Designing a minibinder for a DUF5666 protein

An arginine projects from a short helix of the target, a DUF5666 domain-containing protein from Alphaproteobacteria, placing a positive charge beside a nonpolar patch of proline, alanine and leucine. The site also takes in histidine-bearing loops and a strand near the N-terminus. All structures and binding effects described here are inferred by computation, not observed in experiments.

Target sequence: MENTMNNVQFTRRAAIGAASAALLASTTAFAHHGWAWTEDETYQLTGAIEDIYLGNPHARLKIKAADGVWDVDLAPPARTLRAGFDESAAKVGDAVTATGNRSRDHGQRVMKAVTIEVNGKRYDVYPDRVRPS

Starting binder, 73 residues: SPDKIELYEFKNKKGDIVSFRAVNGIVKEAYEEPPHKPIIYPLEFEKPVTVEQFVEELENNGYKLVAYYEKYQ

Predicted complex (target, then binder):
């Protein structure tokens, strides 16, 4: 189905989520339902950064923790970078703490981060979701 | 001579998100995220689309800017 918005012609490509996993394999593992796939309970993950991706469709980290490597979904790049989490914020190997909400499927090491703490700074990626301590 | 890179995030009342990256005023990558589906749609344009054209289209369709970031590289 072609989605045309007035005079600008564009088409949807194959979905990145379920149908496009093979074409965009590294990004579709966290193709989202907003926050519905996560538990409501706050989860805190501490480890070392293994990978930093700050591009579309979402920024993402890989964090090596005690129990394995986690996929940590951030926000679309405009929101992530506006929060200050840019190319200068961290590098591979840095100790990091992600606070947010993990997948309800505990067979997966996947979470969505509300805040990232690294190199002595805190980045509120989703400031409206920061819970009082 | 550094390129101007712009990142936009737009959202409508239903919670659909459109996010895109532009280089020197031309849209390069664009994605649509429905609020309750496990799908992100890459958007393809038939011809180059300027930021001004795409923003006008989005605003005419009930989208509002919710995040913006620019950098030079």
């Amino acid at each position: 189905m072609e989605n045309t918005m007035n005079n600008v012609q564009f088409t949807r490509r194959a979905a990145i989520g379920a149908a496009s996993a093979a074409l965009l394999a590294s990004t579709t593992a966290f193709a989202h339902h907003g926050w519905a796939w996560t538990e409501d309970e706050t989860y805190q993950l501490t480890g070392a950064i293994e990978d930093i991706y700050l591009g579309n469709p979402h920024a993402r980290l890989k964090i090596k923790a005690a129990d394995g490597v986690w996929d940590v979904d951030l926000a679309p790049p405009a929101r992530t970078l506006r929060a200050g989490f840019d190319e200068s914020a961290a590098k591979v190997g840095d100790a990091v703490t992600a606070t947010g909400n993990r997948s309800r499927d505990h067979g997966q090491r996947v979470m969505k981060a509300v805040t990232i703490e690294v190199n002595g700074k805190r980045y509120d990626v989703y400031p409206d979701r920061v819970r009082p301590s | 001579s550094p390129d101007k890179i712009e990142l936009y995030e737009f959202k409508n009342k239903k919670g659909d998100i459109v996010s895109f990256r532009a280089v020197n005023g031309i849209v390069k990558e664009a994605y649509e995220e429905p609020p309750h589906k496990p799908i992100i749609y890459p958007l393809e344009f038939e011809k180059p689309v300027t930021v001004e054209q795409f923003v006008e289209e989005l605003e005419n369709n009930g989208y509002k800017l919710v995040a913006y970031y620019e950098k030079y590289q």

At the target helix, binder E9 forms a salt bridge with R79, while binder L7, A67 and Y69 cover the nonpolar patch. Binder Y31 rests on target N56 and P57, and binder strand 4 runs along the target strand containing F10, T11 and R12. Each variant is made from, and compared with, the best design so far, called the template.

What does E9L/Y41F do? It is predicted to weaken binding greatly. On binder strand 1, E9 lies against target P76 and pairs with R79, while Y41 on strand 4 only grazes target A15. The variant has no reliable pose. Leucine cannot form the salt bridge, a plausible cause, although Y41 loses its hydroxyl at the same time.

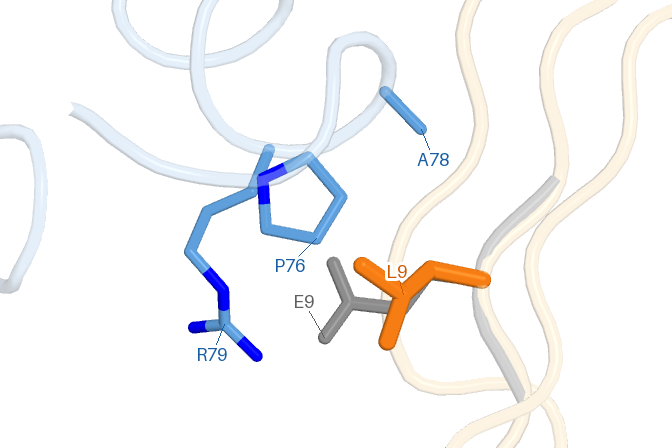
E9L overlaid on the template pose, with the old side chain gray, the new one orange, and target P76, A78 and R79 blue. In every panel, a dashed line is a polar contact in that particular model; only those that persist from model to model count as bonds in the text.

How does E9I/E57D fare? It is a far poorer predicted binder and cannot be placed with confidence. Isoleucine also removes the charge facing target R79, while aspartate shortens the binder helix residue that touches target M5. Either mutation could contribute.

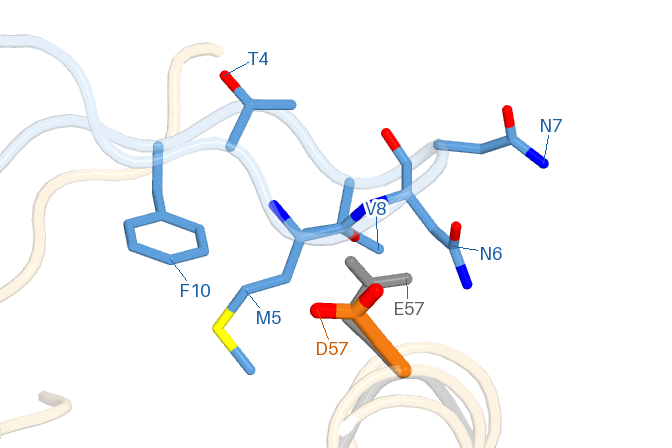
E57D overlaid on the template pose, near target M5, N6, N7 and V8.

What follows from E33S/E57Q? Predicted binding is about the same. E33 on binder strand 3 hydrogen-bonds to target H58, whereas serine contacts target H33 instead. Q57 keeps the contact with target M5 and hydrogen-bonds to the backbone of M5 and N7, and binder S19 gains a bond to target N56. Gains may offset losses, and the template stays.

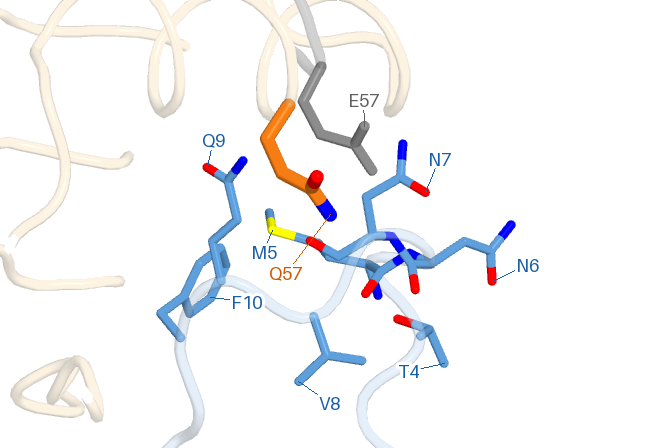
E57Q with target residues T4 through F10.

How does S19R/Y68I compare? It is predicted to weaken binding sharply. In the template, S19 on strand 2 brushes target N56, P57 and P76, and Y68 on strand 5 brushes target A78 and R82. No dependable pose emerges for the variant. Arginine may be too large for the space around serine, but this pair cannot assign the blame.

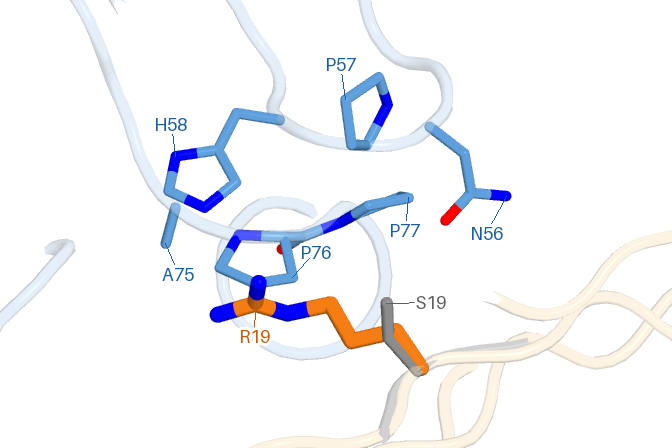
S19R overlaid on the template pose, near target N56, P57, H58 and P76.

What is the effect of E57L/Y69E? The result is a much poorer predicted binder with an uncertain placement. Y69 on binder strand 5 normally covers target L81, and a charged glutamate is probably a poor partner for that leucine. Replacing binder E57, beside target M5, could also play a part.

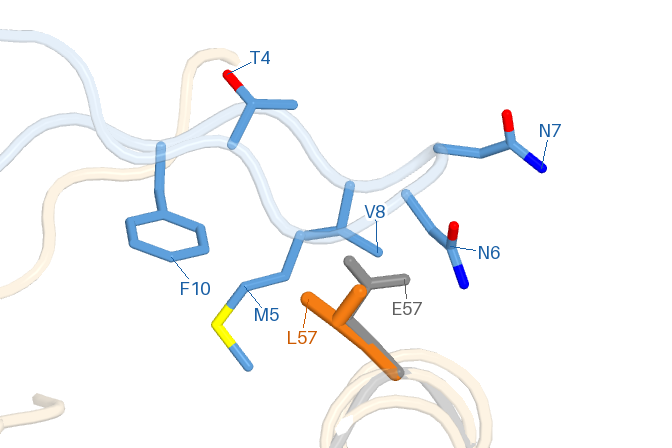
E57L overlaid on the template pose, near target M5, V8 and F10.

What happens with E32K/Y69F? Predicted binding falls steeply, leaving no trustworthy pose. E32 on binder strand 3 forms a salt bridge with target R12, so lysine would turn attraction into repulsion. Phenylalanine keeps the ring that meets target L81 but lacks the hydroxyl. The charge reversal looks the harsher change, though it is not tested alone.

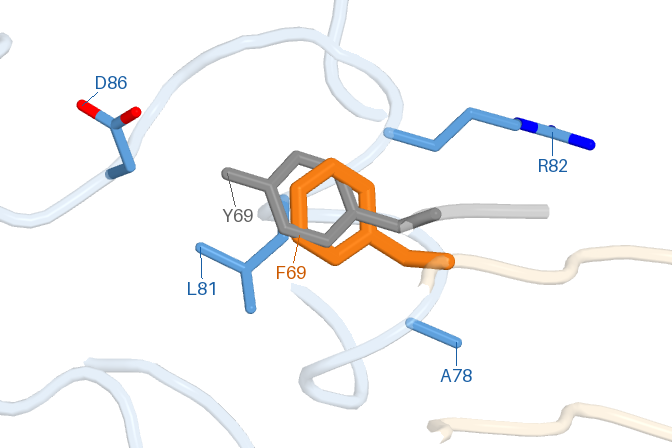
Y69F with target A78, L81, R82 and D86.

Where does Y41W/Y69R lead? This pair is predicted to weaken binding severely, and its position on the target is unresolved. Tryptophan enlarges a side chain that hardly reaches target A15. Arginine replaces the ring on target L81 and would bring positive charge near target R82, so bulk or charge may be responsible.

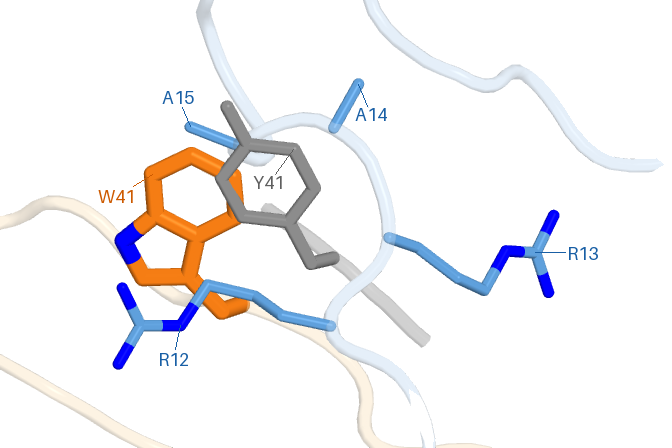
Y41W with target R12, R13, A14 and A15.

What does L58A do on its own? It makes a poorer predicted binder. Neither residue at this binder helix position touches the target steadily, so direct contacts do not explain the loss. Elsewhere, binder Y41 settles against target A15, and binder K11 comes close to the like-charged target R79. The leucine may help support the binder's own fold.

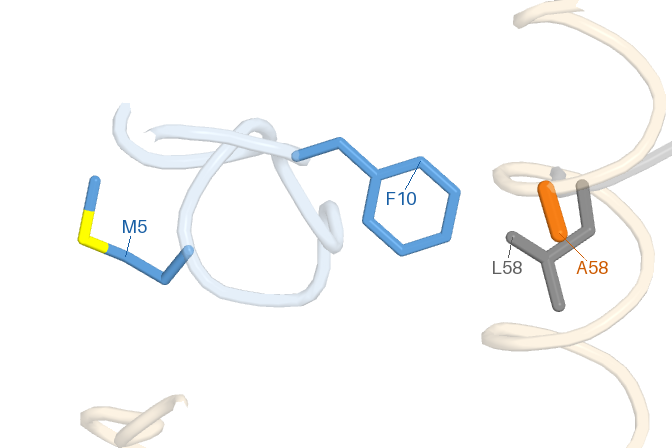
L58A with target M5 and F10.

How does E9H/E32D turn out? It is a far poorer predicted binder, without a reliable pose. Both glutamates form salt bridges in the template, E9 with target R79 and E32 with target R12. Histidine is mostly neutral, and aspartate keeps the charge with less reach, so both pairings may suffer.

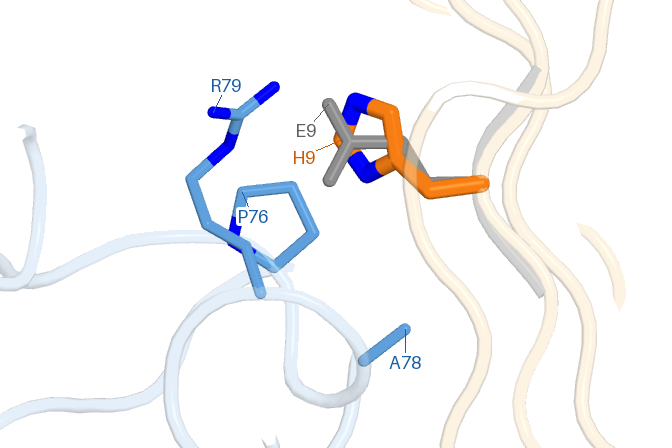
E9H overlaid on the template pose, near target P76, A78 and R79.

What comes of Y31N/Y68G? Binding is predicted to weaken greatly, and the variant cannot be placed reliably. Asparagine lacks the broad ring that Y31, on binder strand 3, lays against target N56 and P57. Y68 has little target contact, but flexible glycine tends to destabilize strands, so both interface and fold could be affected.

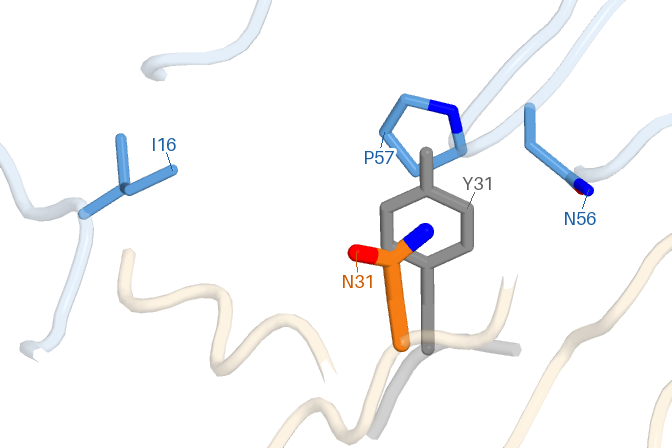
Y31N with target I16, N56 and P57.

What about Y68I alone? It is predicted to weaken binding. Both side chains only skim target A78 and R82, which explains little, although binder K11 again approaches target R79. The loss is smaller than with S19R/Y68I, suggesting that S19R adds harm of its own in that pair.

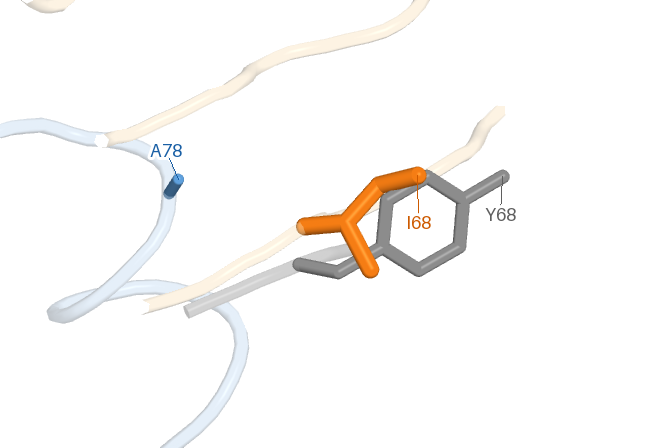
Y68I with target A78.

How does N61R perform? It is predicted to strengthen binding. N61 on the binder helix has no steady target contact, whereas arginine reaches target F10, and binder E57 gains a hydrogen bond to target N6. Arginine's long chain and flat, charged tip suit an aromatic ring, which probably explains the gain. N61R joins the template.

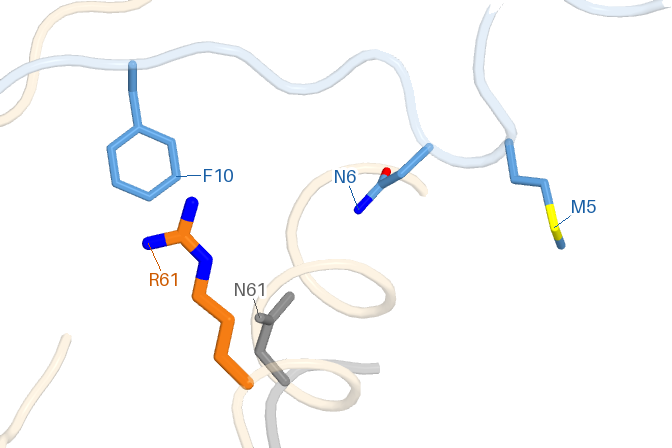
N61R with target M5, N6 and F10.

What does E44M/V49M change? Predicted binding stays about level. On binder strand 4, M44 loses the salt bridge to target R13 but still lies against it and keeps the backbone bond to T11. Loop residue M49 touches target V8 as valine does. Binder E46 loses its contacts with target Q9 and binder E57 its bond to N6, perhaps offset by gains such as binder L7 reaching target L81. Neither mutation is kept.

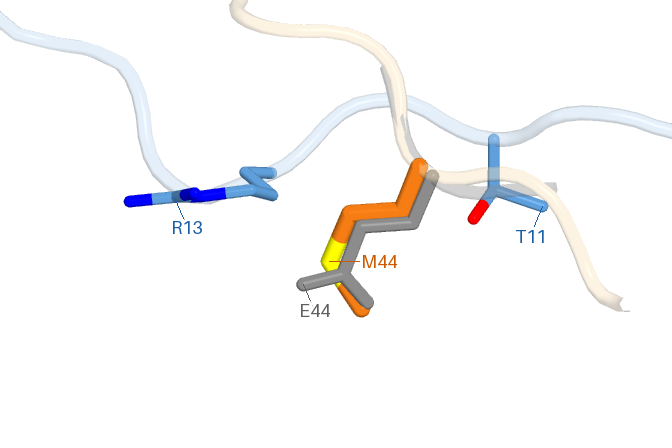
E44M with target T11 and R13.

How does Y41V/K71R fare? It is a poorer predicted binder. Valine preserves the contact that Y41 makes with target R12 in this template, and R71 on strand 5 preserves the salt bridge with target E87, so the local contacts offer no clear reason. A shift along the interface may be involved, since binder P42 loses target I16, and the hydrogen bonds to target Q9 and N6 disappear.

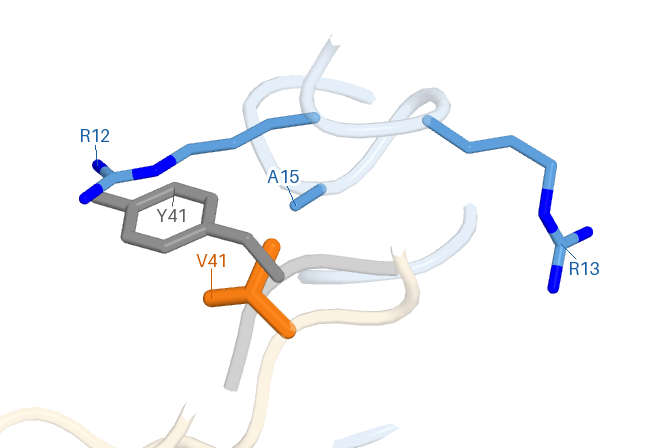
Y41V with target R12, R13 and A15.

What is the effect of Y8E/E33Q? It leaves predicted binding essentially unchanged. Position 8 on binder strand 1 scarcely meets target A78 with either side chain. Q33 hydrogen-bonds to target H58, as glutamate does, and also to target H33, suggesting that these histidines do not need a negative partner here. The template is retained.

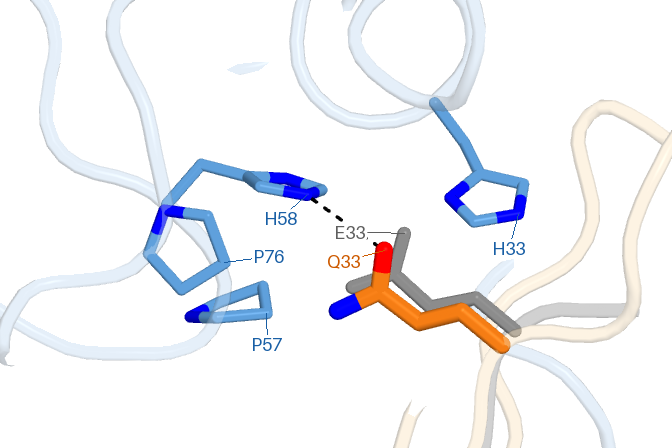
E33Q with target H33, P57, H58 and P76.

What follows from P42L/Y69F? The pair is predicted to weaken binding. On binder strand 4, L42 keeps the backbone bond to target R13 but loses proline's packing against R13 and I16, a possible cause. F69 still covers target L81 and also touches R82. That Y69F can keep a pose here hints that E32K matters in the earlier pair, though the templates differ.

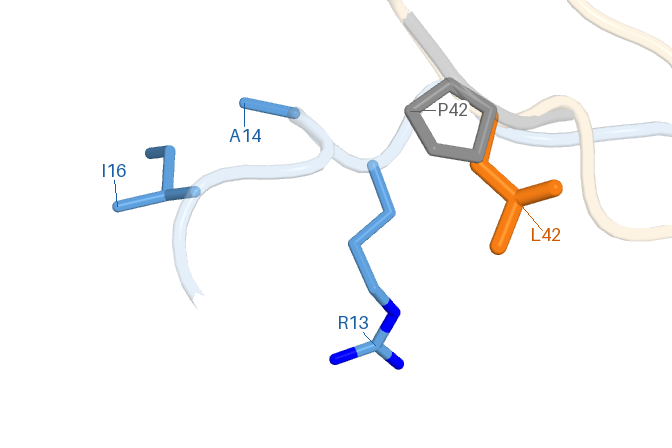
P42L with target R13, A14 and I16.

How does L7Y/P38D compare? It is a better predicted binder. On binder strand 1, Y7 retains leucine's contacts with target P77 and A78 and extends to L81. Loop residue P38 only grazes target A31 and H33, whereas aspartate rests against target H32 and hydrogen-bonds to it and to the H33 backbone. Together these gains appear to outweigh losing binder E29's contacts with target N56 and binder E44's salt bridge with R13. Both mutations enter the template, their separate shares unknown.

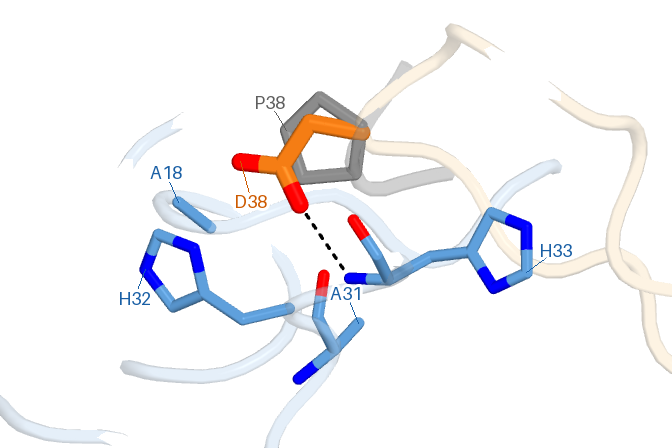
P38D with target A18, A31, H32 and H33.

What happens with Y69L? This single mutation is predicted to weaken binding greatly. Y69 sits against target L81, while the leucine variant has no dependable pose. Being nonpolar is apparently not enough here, and the reach or flat shape of the ring probably matters.

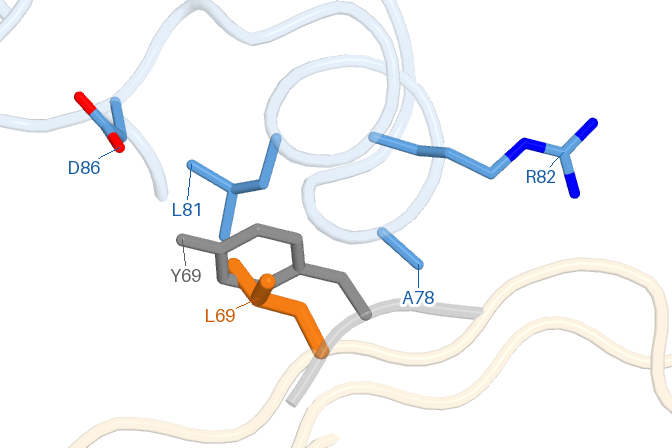
Y69L with target A78, L81, R82 and D86.

What does E33F/E46K do? It is predicted to strengthen binding. F33 trades glutamate's hydrogen bonds to target H33 and H58 for packing against target H33 and P57, whose rings suit an aromatic partner. In a binder loop, K46 still touches target Q9 but loses the backbone bond to it. The new ring packing is a plausible source of the gain, although neither mutation is isolated. Both are carried forward.

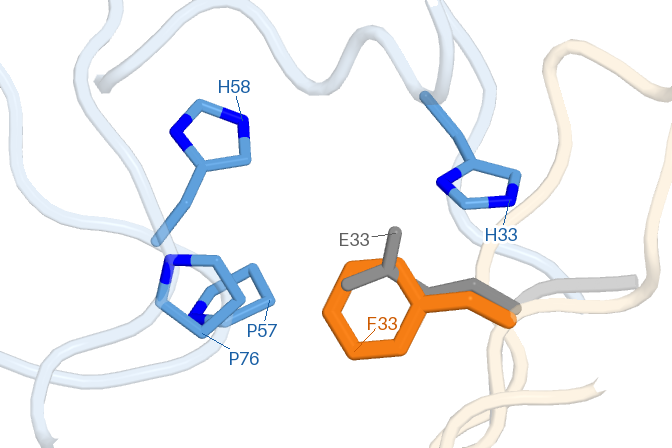
E33F with target H33, P57, H58 and P76.

The best design overall carries L7Y/E33F/P38D/E46K/N61R. It is a far better predicted binder than the starting design, and its interface is modelled with confidence.

Final sequence: SPDKIEYYEFKNKKGDIVSFRAVNGIVKEAYEFPPHKDIIYPLEFKKPVTVEQFVEELENRGYKLVAYYEKYQ

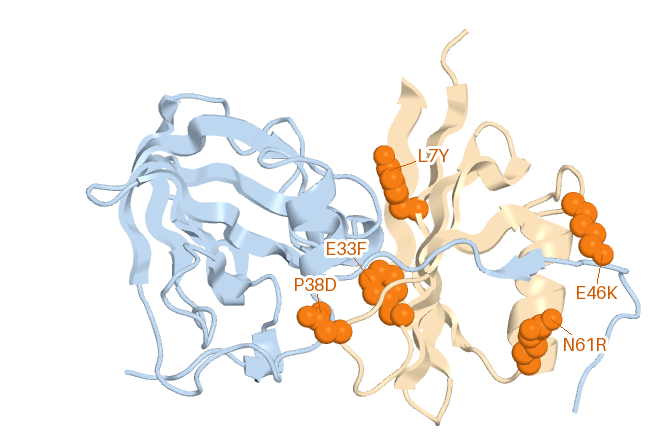
The final complex, with the target pale blue, the binder pale orange and side chains that differ from the start as orange spheres.

For this target, the predictions favor aromatic side chains against its prolines and nearby surfaces: binder Y7 on target P77, A78 and L81, binder Y69 on L81, binder Y31 on N56 and P57, and binder F33 on H33 and P57. They also favor glutamates at binder positions 9 and 32 opposite target R79 and R12, an acceptor such as D38 beside target H32, and arginine at 61 reaching target F10. Of these positions, only 61 and 69 are tested singly, so the rest are less certain. Binder residues 40, 42 and 44 hold the target's N-terminal segment through backbone hydrogen bonds, with proline apparently preferred at 42 and some side-chain freedom at 44.

The predictions argue against altering those two glutamates, removing the rings at 31 or 69, or putting a bulky arginine at 19. They also favor leaving binder L58 and Y68 in place, even though these residues make little or no contact with the target.